# Design review: a minibinder against a thioesterase domain-containing protein

A tyrosine offers both its ring and its backbone at this site on a thioesterase domain-containing protein from Pseudomonadota. It lies on a strand, with a proline-bearing loop and several acidic side chains nearby. All structures and binding outcomes here are computed predictions, not measurements.

Target sequence: MSERFFEAIAAGKLPPPECAKTLGLEIIAYDLDAHTVELGFDGKPEFANPIGIVQGGFLSAMLDDCMGLASATMMNVGEFAPTLALNVQFHRPAKIGKLKGFGRVTMRGKEIFHLAGELFQDDKLVATANATSLFRKIAL

Starting 77-residue minibinder: SRLADYAVDAVVERQFNGRYAAWAVYRRRDDPRRRIRVLVGIFETHEEAIAALRRHVRDWLDHPEPLLRRIDRLAAQ

Here is the predicted structure of the unmutated complex.
Amino acid sequence: MSERFFEAIAAGKLPPPECAKTLGLEIIAYDLDAHTVELGFDGKPEFANPIGIVQGGFLSAMLDDCMGLASATMMNVGEFAPTLALNVQFHRPAKIGKLKGFGRVTMRGKEIFHLAGELFQDDKLVATANATSLFRKIAL
Amino acid sequence: SRLADYAVDAVVERQFNGRYAAWAVYRRRDDPRRRIRVLVGIFETHEEAIAALRRHVRDWLDHPEPLLRRIDRLAAQ
């Protein structure tokens, strides 16, 4: 059930959300059994300061997407998990250009996902993150 | 992980906008339910997607180590 939902998203069967377009998000690999995702992102010029360093807020949004899509591998249509807490450590500056991110579910409780994310540029670690999110169903 | 531990399948999916996503699907031979999906590219035609998948598999057979590292990372929890 959840595999068909995530597979449809990954296959591009649905239009991407506007935030994904803004970040240049692309799902480039995933494992539905390990609940892991590999994403591509664009570090666009409009995200950068005058010396070309991508602002940490945009890197944080990329990491939130990594972890959110990892949790989506465990969900069906009508289910969602808004982020409750997002903690980011910045290790290296990111320049304008492509980035690659990873997301995984580290633990799932009844209501709470525990998530981890990593962001790379040119195979160097730029940032890491942990998050919690609240599992919800849309009431019909 | 080794080259011989995986079978690879080719899948082409038509996207909502009419473009074609080329996926390589890696399954462990000792647990074929474990499937790791790798995007090879997105193309304007089905034929371009198939050609890209052929190149991807050839590259994997010739130089498997970069892809095996990606697969191992994705399979780890």
């Amino acid at each position: 059930m959840s595999e068909r939902f995530f597979e449809a998203i990954a296959a591009g069967k649905l239009p991407p959300p506007e935030c994904a377009k803004t970040l240049g998000l692309e799902i480039i690999a995933y494992d539905l059994d390990a609940h892991t995702v590999e994403l591509g992102f664009d570090g666009k010029p409009e995200f950068a300061n005058p010396i070309g360093i991508v602002q940490g807020g945009f890197l944080s949004a990329m990491l939130d997407d990594c972890m959110g899509l990892a949790s989506a591998t465990m969900m069906n249509v009508g289910e969602f998990a808004p982020t409750l807490a997002l903690n980011v450590q910045f290790h290296r500056p990111a320049k304008i250009g492509k980035l690659k991110g990873f997301g995984r579910v580290t633990m799932r409780g009844k209501e709470i996902f525990h998530l981890a994310g990593e962001l790379f540029q040119d195979d160097k670690l730029v940032a890491t993150a942990n998050a919690t999110s609240l599992f919800r169903k849309i009431a019909l | 992980s080794r080259l011989a531990d995986y079978a690879v399948d080719a899948v082409v999916e038509r996207q909502f906008n009419g473009r074609y996503a080329a996926w390589a699907v890696y399954r462990r031979r000792d647990d074929p339910r474990r499937r790791i999906r790798v995007l090879v590219g997105i193309f304007e035609t089905h034929e371009e997607a198939i050609a890209a998948l052929r190149r991807h598999v050839r590259d994997w057979l010739d130089h498997p180590e970069p892809l095996l590292r990606r697969i191992d990372r994705l399979a780890a929890q």

The binder's third strand pairs with the target backbone at I28 and at that tyrosine, Y30. Its first strand and the following loop meet target A11 through P16, while its second helix lies across the target's sheet. Each variant is built from and compared with the parent, the best design so far.

## F16I/R73H

Binder F16 lies against target L14, P15 and P16, its backbone bonded to target G12. Binder R73, in the second helix, covers target F102 and F120 and forms a salt bridge with E118. The variant's predicted binding underperforms the parent's. Isoleucine only touches target G12, while histidine keeps F102 and hydrogen-bonds to E118. Both smaller side chains cover less, so either could be responsible.

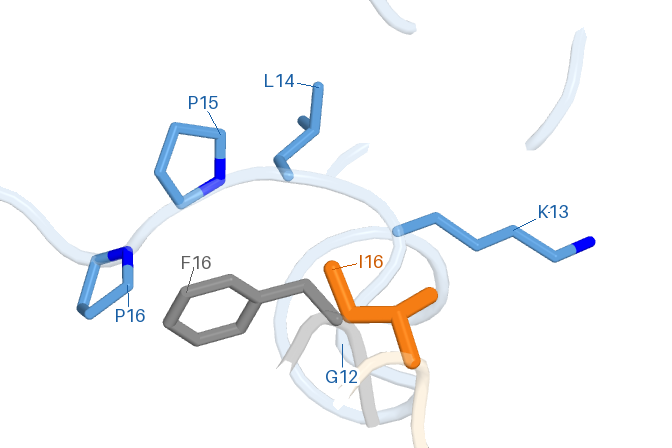
F16I beside target G12 through P16, with the old side chain gray, the new one orange and target residues blue. Each close-up shows one of several predicted models, with close polar atoms joined by dashes; the discussion ignores those that don't recur across predictions.

## R14Y/V38H/L39M

Binder R14 makes a backbone hydrogen bond with target K13. On the third strand, V38 grazes target I28 and A29, and L39 contacts target E26 and I28. With these mutations in place, predicted binding is far weaker than the parent's. No reliable complex emerges, so contacts cannot identify the cause.

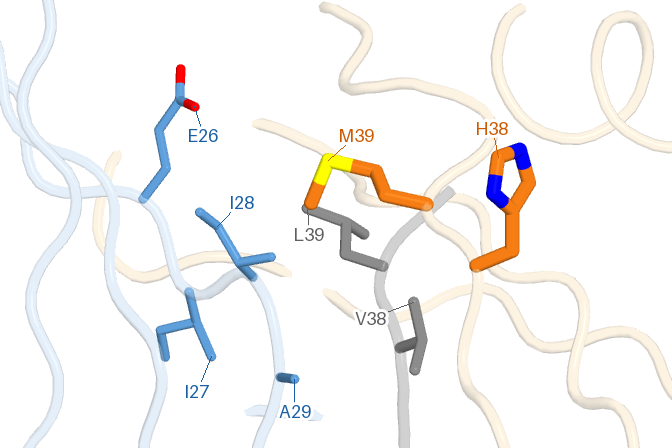
L39M and V38H beside target E26 through A29.

## F16Y/R34K/R37N

Binder F16 rests on the target's prolines, loop residue R34 touches target D33, and R37 pairs with target Y30 while bridging to E7. In this model, the mutations appear to leave the binder better at binding, and this variant becomes the parent.

Tyrosine preserves the phenylalanine's contacts, and lysine scarcely reaches target D33. Asparagine gives up the salt bridge but adds a hydrogen bond to the backbone of target Y30. A short amide may reinforce the strand pairing, though no mutation is tested alone.

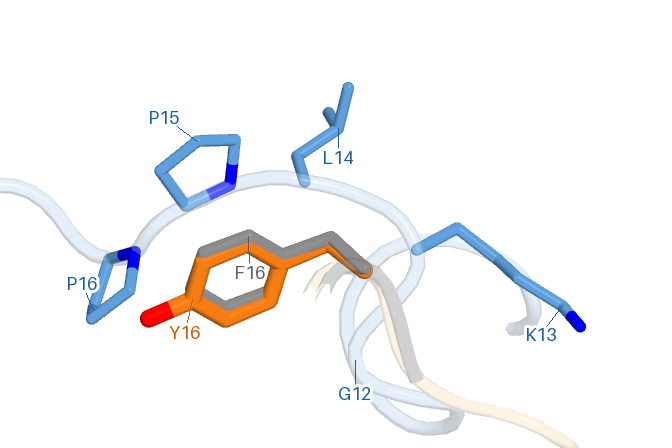
F16Y beside target G12 through P16.

## E13V/R70T

Binder E13, on the first strand, touches target A11 and forms a salt bridge with K13. Binder R70, in the second helix, pairs with target E38 near the like-charged K100. The double mutation is predicted to reduce affinity sharply. Valine still touches target A11 and K13, but threonine hardly reaches E38. Both salt bridges vanish, as do the links from binder R14 and R35 to target K13 and E3, suggesting that charge pairing matters.

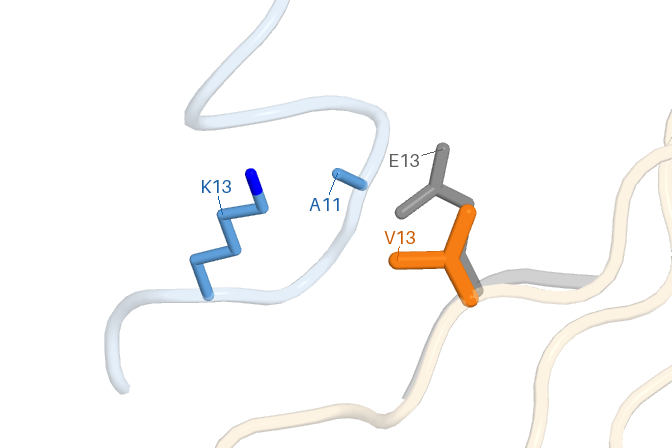
E13V beside target A11 and K13.

## Y16R/N37R/R70L

Binder Y16 covers the target's prolines, N37 bonds to target Y30, and R70 pairs with target E38. The variant's modelled binding falls far below the parent's, with no dependable placement. Losing the ring, amide and salt bridge together plausibly loosens several parts of the interface.

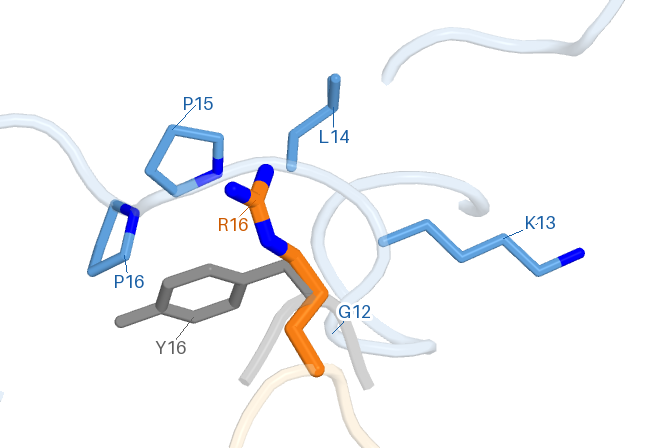
Y16R beside target G12 through P16.

## Q15F/A75T

Binder Q15, on the first strand, sits against target G12, and helical A75 skims target D31 and A34. With Q15F/A75T in place, computed binding is much weaker than the parent's. Threonine changes little. Phenylalanine adds contact with target A11, but binder E13 and R14 lose their bonds to target K13, and binder R35 its bridge to target E3. The bulky ring may disturb the fit against the target loop.

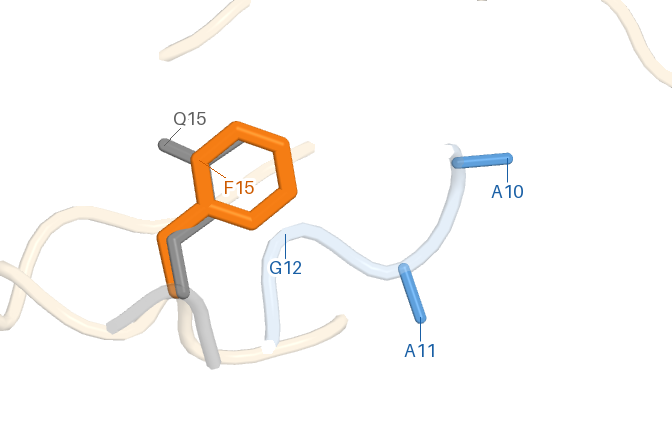
Q15F beside target A10, A11 and G12.

## I36F/V38A/L39F

Along the binder's third strand, I36 touches target D31, V38 brushes target I28 and A29, and L39 pairs with target I28. In this model, the mutations appear to leave the binder far worse at binding. Its position becomes uncertain, perhaps because the new rings crowd the paired strands.

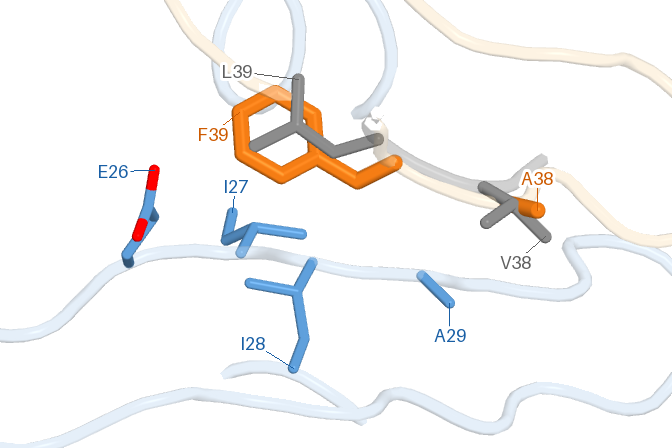
L39F and V38A, overlaid on the parent's pose, beside target E26 through A29.

## R70E/L74S/A75P

In the binder's second helix, R70 pairs with target E38, L74 nestles against target A29, T36 and V37, and A75 grazes target D31 and A34. The combination greatly reduces predicted affinity, and no convincing complex forms. Glutamate could repel target E38, serine removes hydrophobic bulk, and proline may distort the helix.

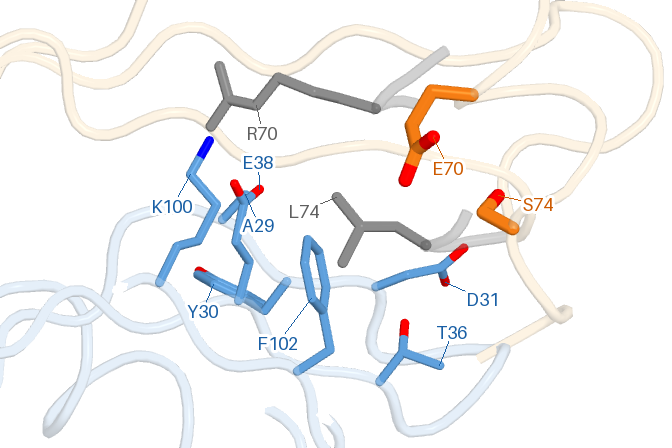
L74S and R70E, overlaid on the parent's pose, near target A29, T36, E38 and K100.

## Q15R/I36V

Binder Q15 touches target G12, and binder I36 leans on target D31. The variant's predicted binding outperforms the parent's, and it becomes the new parent.

Arginine keeps the contact with target G12 and adds a salt bridge to E26, while valine still meets D31. Binder R70 gains a hydrogen bond to the backbone of target I28, although binder R35 and L39 lose target E3 and E26, respectively. The new charge pair is an appealing explanation, but valine's preference for strands may also contribute.

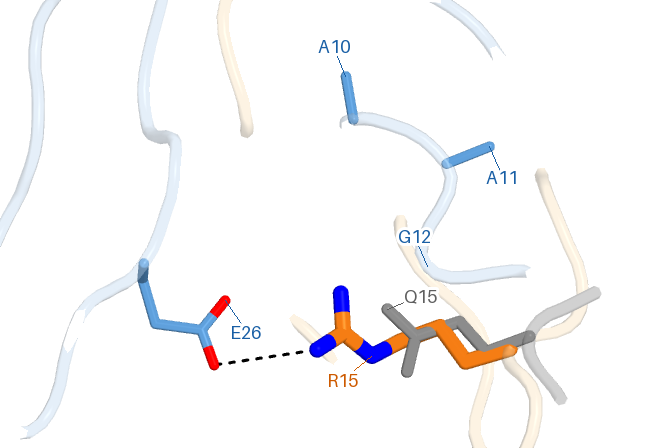
Q15R beside target A10, A11, G12 and E26.

## Y16M/R73Y/Q77D

Binder Y16 covers the target's prolines, R73 spans target F102, F120 and E118, and terminal Q77 contacts target A34 and T36. With these mutations in place, expected binding is far weaker than the parent's. Methionine touches only target P15, tyrosine keeps F102 and a hydrogen bond to E118, and aspartate finds no lasting partner. The binder's first strand also loses contacts, so the damage seems widely spread.

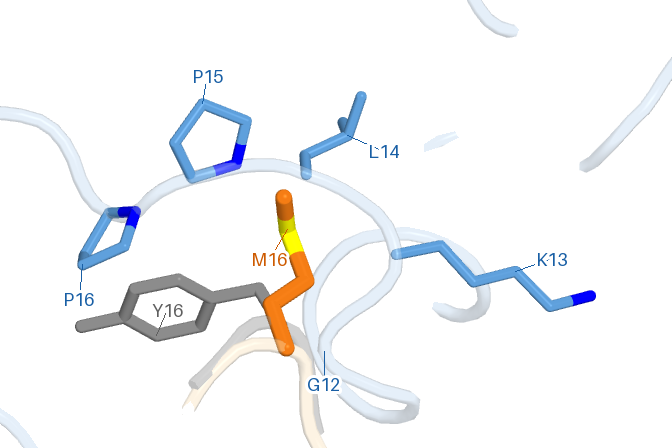
Y16M beside target G12 through P16.

## V36N/V38W/R70H

Binder V36 meets target D31, V38 lightly touches target I28 and A29, and R70 bonds to target I28 and E38. In this model, the mutations appear to leave a much poorer binder, without a trustworthy docked position. Tryptophan may be too large here, and histidine too short and weakly charged to replace arginine.

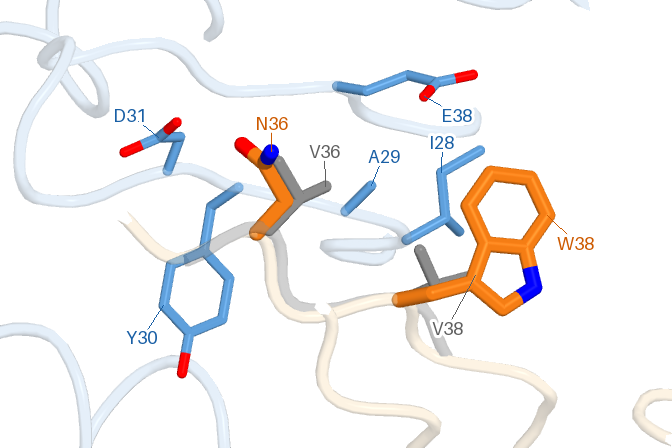
V38W and V36N, overlaid on the parent's pose, beside target I28 through D31 and E38.

## K34R/R73K/L74F

Binder K34 grazes target D33, R73 engages target F102, F120 and E118, and L74 sits against target T36 and V37. The triple mutation is predicted to reduce affinity severely. Arginine stays marginal, lysine has no stable contact, and binder R70 loses its bond to target I28. Phenylalanine spreads over a wider patch, including target Y30, E38 and F102, but the extra contact apparently fails to offset those losses and may itself displace the helix.

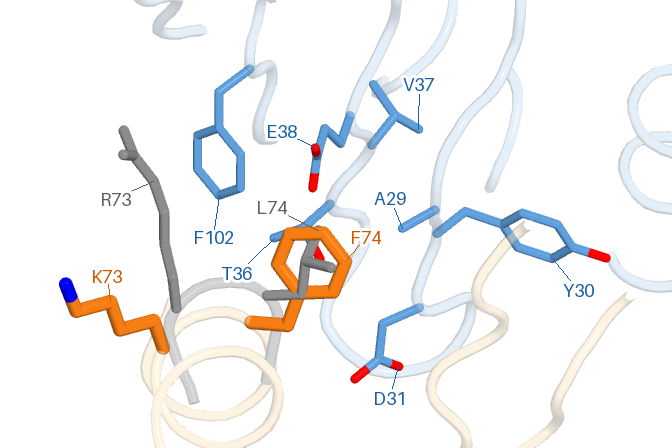
L74F and R73K near target Y30, T36, E38 and F102.

## Y6F/R35K/F43H

Binder strand residues Y6 and F43 have no persistent target contact, and R35 only skims target Y30, D31 and L32. The variant's predicted binding parallels the parent's, so the parent stays. Lysine gains a salt bridge to target E7, the other mutated residues remain uninvolved, and binder R70 loses its bond to target I28. These changes may be minor or may cancel.

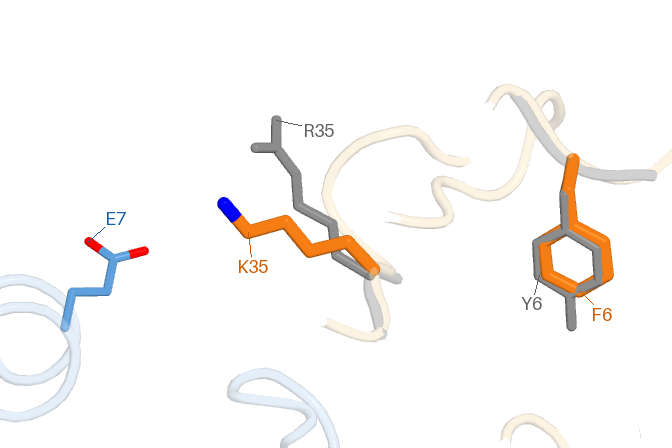
R35K and Y6F, shown with target E7.

## K34R/R35K/L74S

Binder K34 and R35 brush the target from Y30 to D33, while binder L74 rests on target T36 and V37. With these mutations in place, modelled binding is far weaker than the parent's. Arginine and lysine form salt bridges to target D31 and E7, but serine makes only glancing contact, and binder N37 and R70 lose hydrogen bonds to the target backbone. Peripheral charge pairs seem unable to replace the leucine's packing.

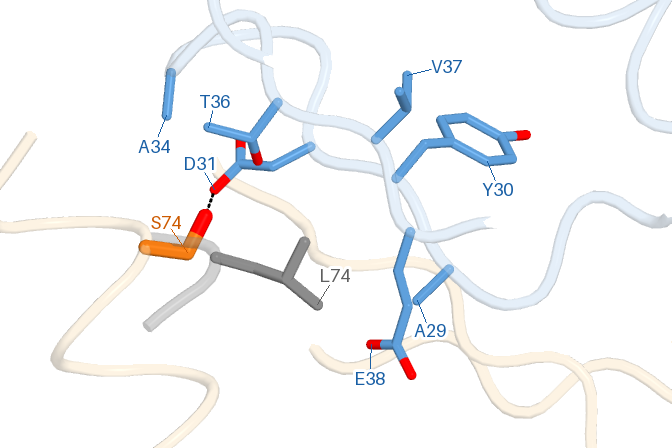
L74S near target D31, A34, T36 and V37.

## Y16R/N37H/L39S

Binder Y16 lies over the target's prolines, while N37 and L39 pair with target Y30 and I28. In this model, the mutations appear to leave the binder far worse at binding. Backbone pairing survives at each position, but arginine sits against target G12 through L14 and misses the prolines. The binder's first strand loses its bonds to target K13 and E26, possibly because the ring normally steadies it.

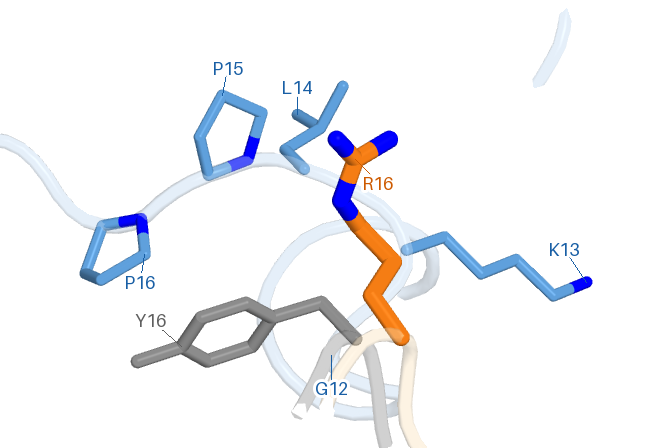
Y16R beside target G12 through P16.

## R35K/L39S

Binder R35 skims target Y30 through L32, and binder L39 both touches and pairs with target I28. The double mutation reduces predicted affinity. Lysine again reaches target E7 and serine retains I28, but binder R15 loses its salt bridge, and binder N37 and R70 lose hydrogen bonds. Since R35K is tolerated alongside Y6F/F43H, the likelier cause is serine, which may support the strand less well than leucine.

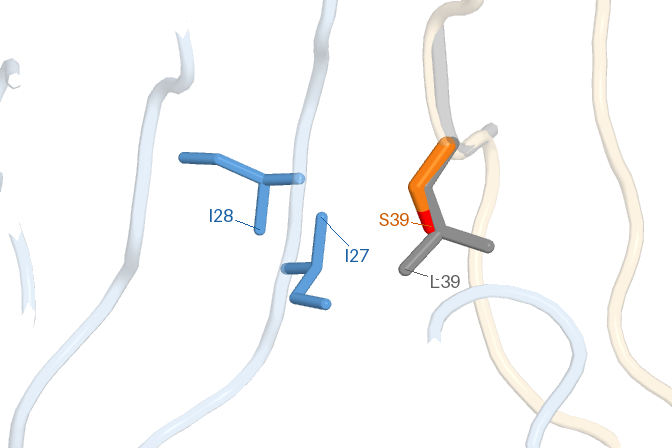
L39S beside target I27 and I28.

## Y16R/N37R/R70I

Binder Y16 contacts the target's prolines, N37 bonds to target Y30, and R70 links target I28 and E38. The variant's computed binding greatly underperforms the parent's, and its placement is unresolved. This echoes Y16R/N37R/R70L, again without separating the mutations' effects.

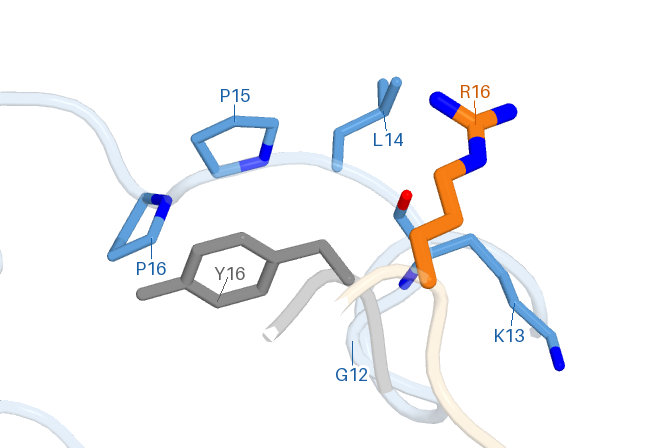
Y16R, overlaid on the parent's pose, beside target G12 through P16.

## F43H/A75T

Binder F43 has no lasting target partner, and A75 just reaches target D31 and A34. With F43H/A75T in place, predicted binding is about the same as for the parent, which is retained. Neither position changes its contacts, though binder N37 and R70 lose hydrogen bonds to the target backbone, suggesting those bonds are dispensable. Tolerance of A75T here also points to Q15F as the problem in Q15F/A75T.

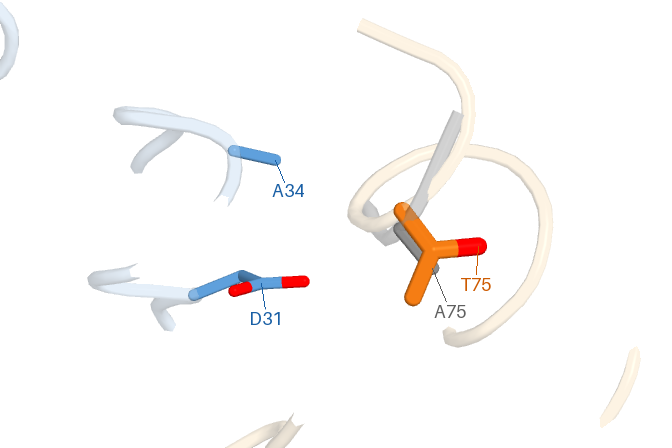
A75T beside target D31 and A34.

## Y16A/I42M

Binder Y16 covers target L14, P15 and P16, while I42, on the third strand, grazes target E26. In this model, the pair appears to leave the binder much worse at binding. Alanine hardly touches target G12, methionine has no stable contact, and the binder's first strand loses its bonds to target K13 and E26. Binder R15 bonds to the backbone of target A10 instead. The missing ring is the probable cause, consistent with every nonaromatic replacement at this position.

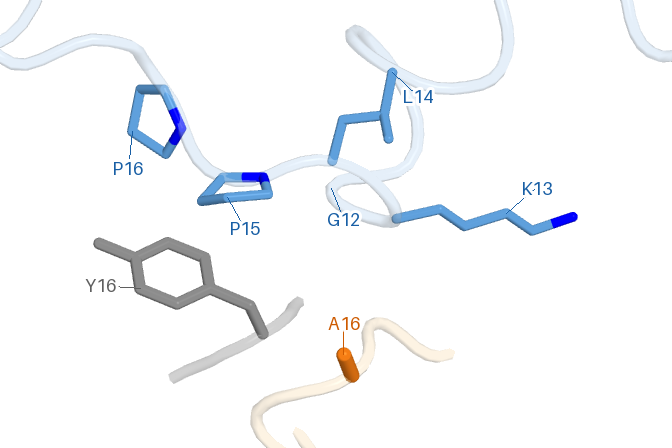
Y16A beside target G12 through P16.

## F16Y/R34K/R37N with Q15R/I36V

The best design overall carries these mutations. Its modelled interface is confident, and it is predicted to bind far better than the starting design.

Final sequence: SRLADYAVDAVVERRYNGRYAAWAVYRRRDDPRKRVNVLVGIFETHEEAIAALRRHVRDWLDHPEPLLRRIDRLAAQ

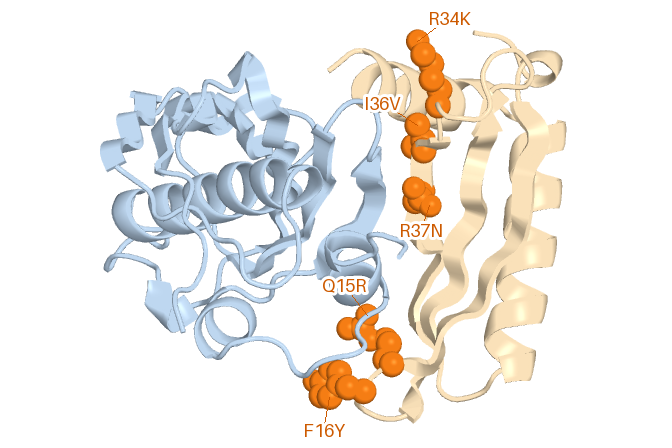
The final complex, with the target pale blue, the binder pale orange and side chains that differ from the start as orange spheres.

The predictions favor an aromatic residue at binder position 16, lying over target L14, P15 and P16. Beside it, they favor glutamate at binder 13 for target K13 and arginine at binder 15 for target E26. Binder W23, never varied, rests against target A10, I27 and Y30.

Along the paired strand, the preferred binder has asparagine at 37, leucine at 39 and compact valines at 36 and 38. In its helix, the predictions favor arginine at 70 for target E38, arginine at 73 for target F102, F120 and E118, and leucine at 74 for target T36 and V37. Binder positions 6, 35, 43 and 75 appear to tolerate some change.

Because every variant combines mutations, these preferences are inferences. The predictions argue against removing the binder's ring at 16, adding bulky rings at 15, 36, 38 or 39, replacing its arginines at 70 and 73, or shrinking its leucines at 39 and 74 to serine, even when a new salt bridge forms elsewhere.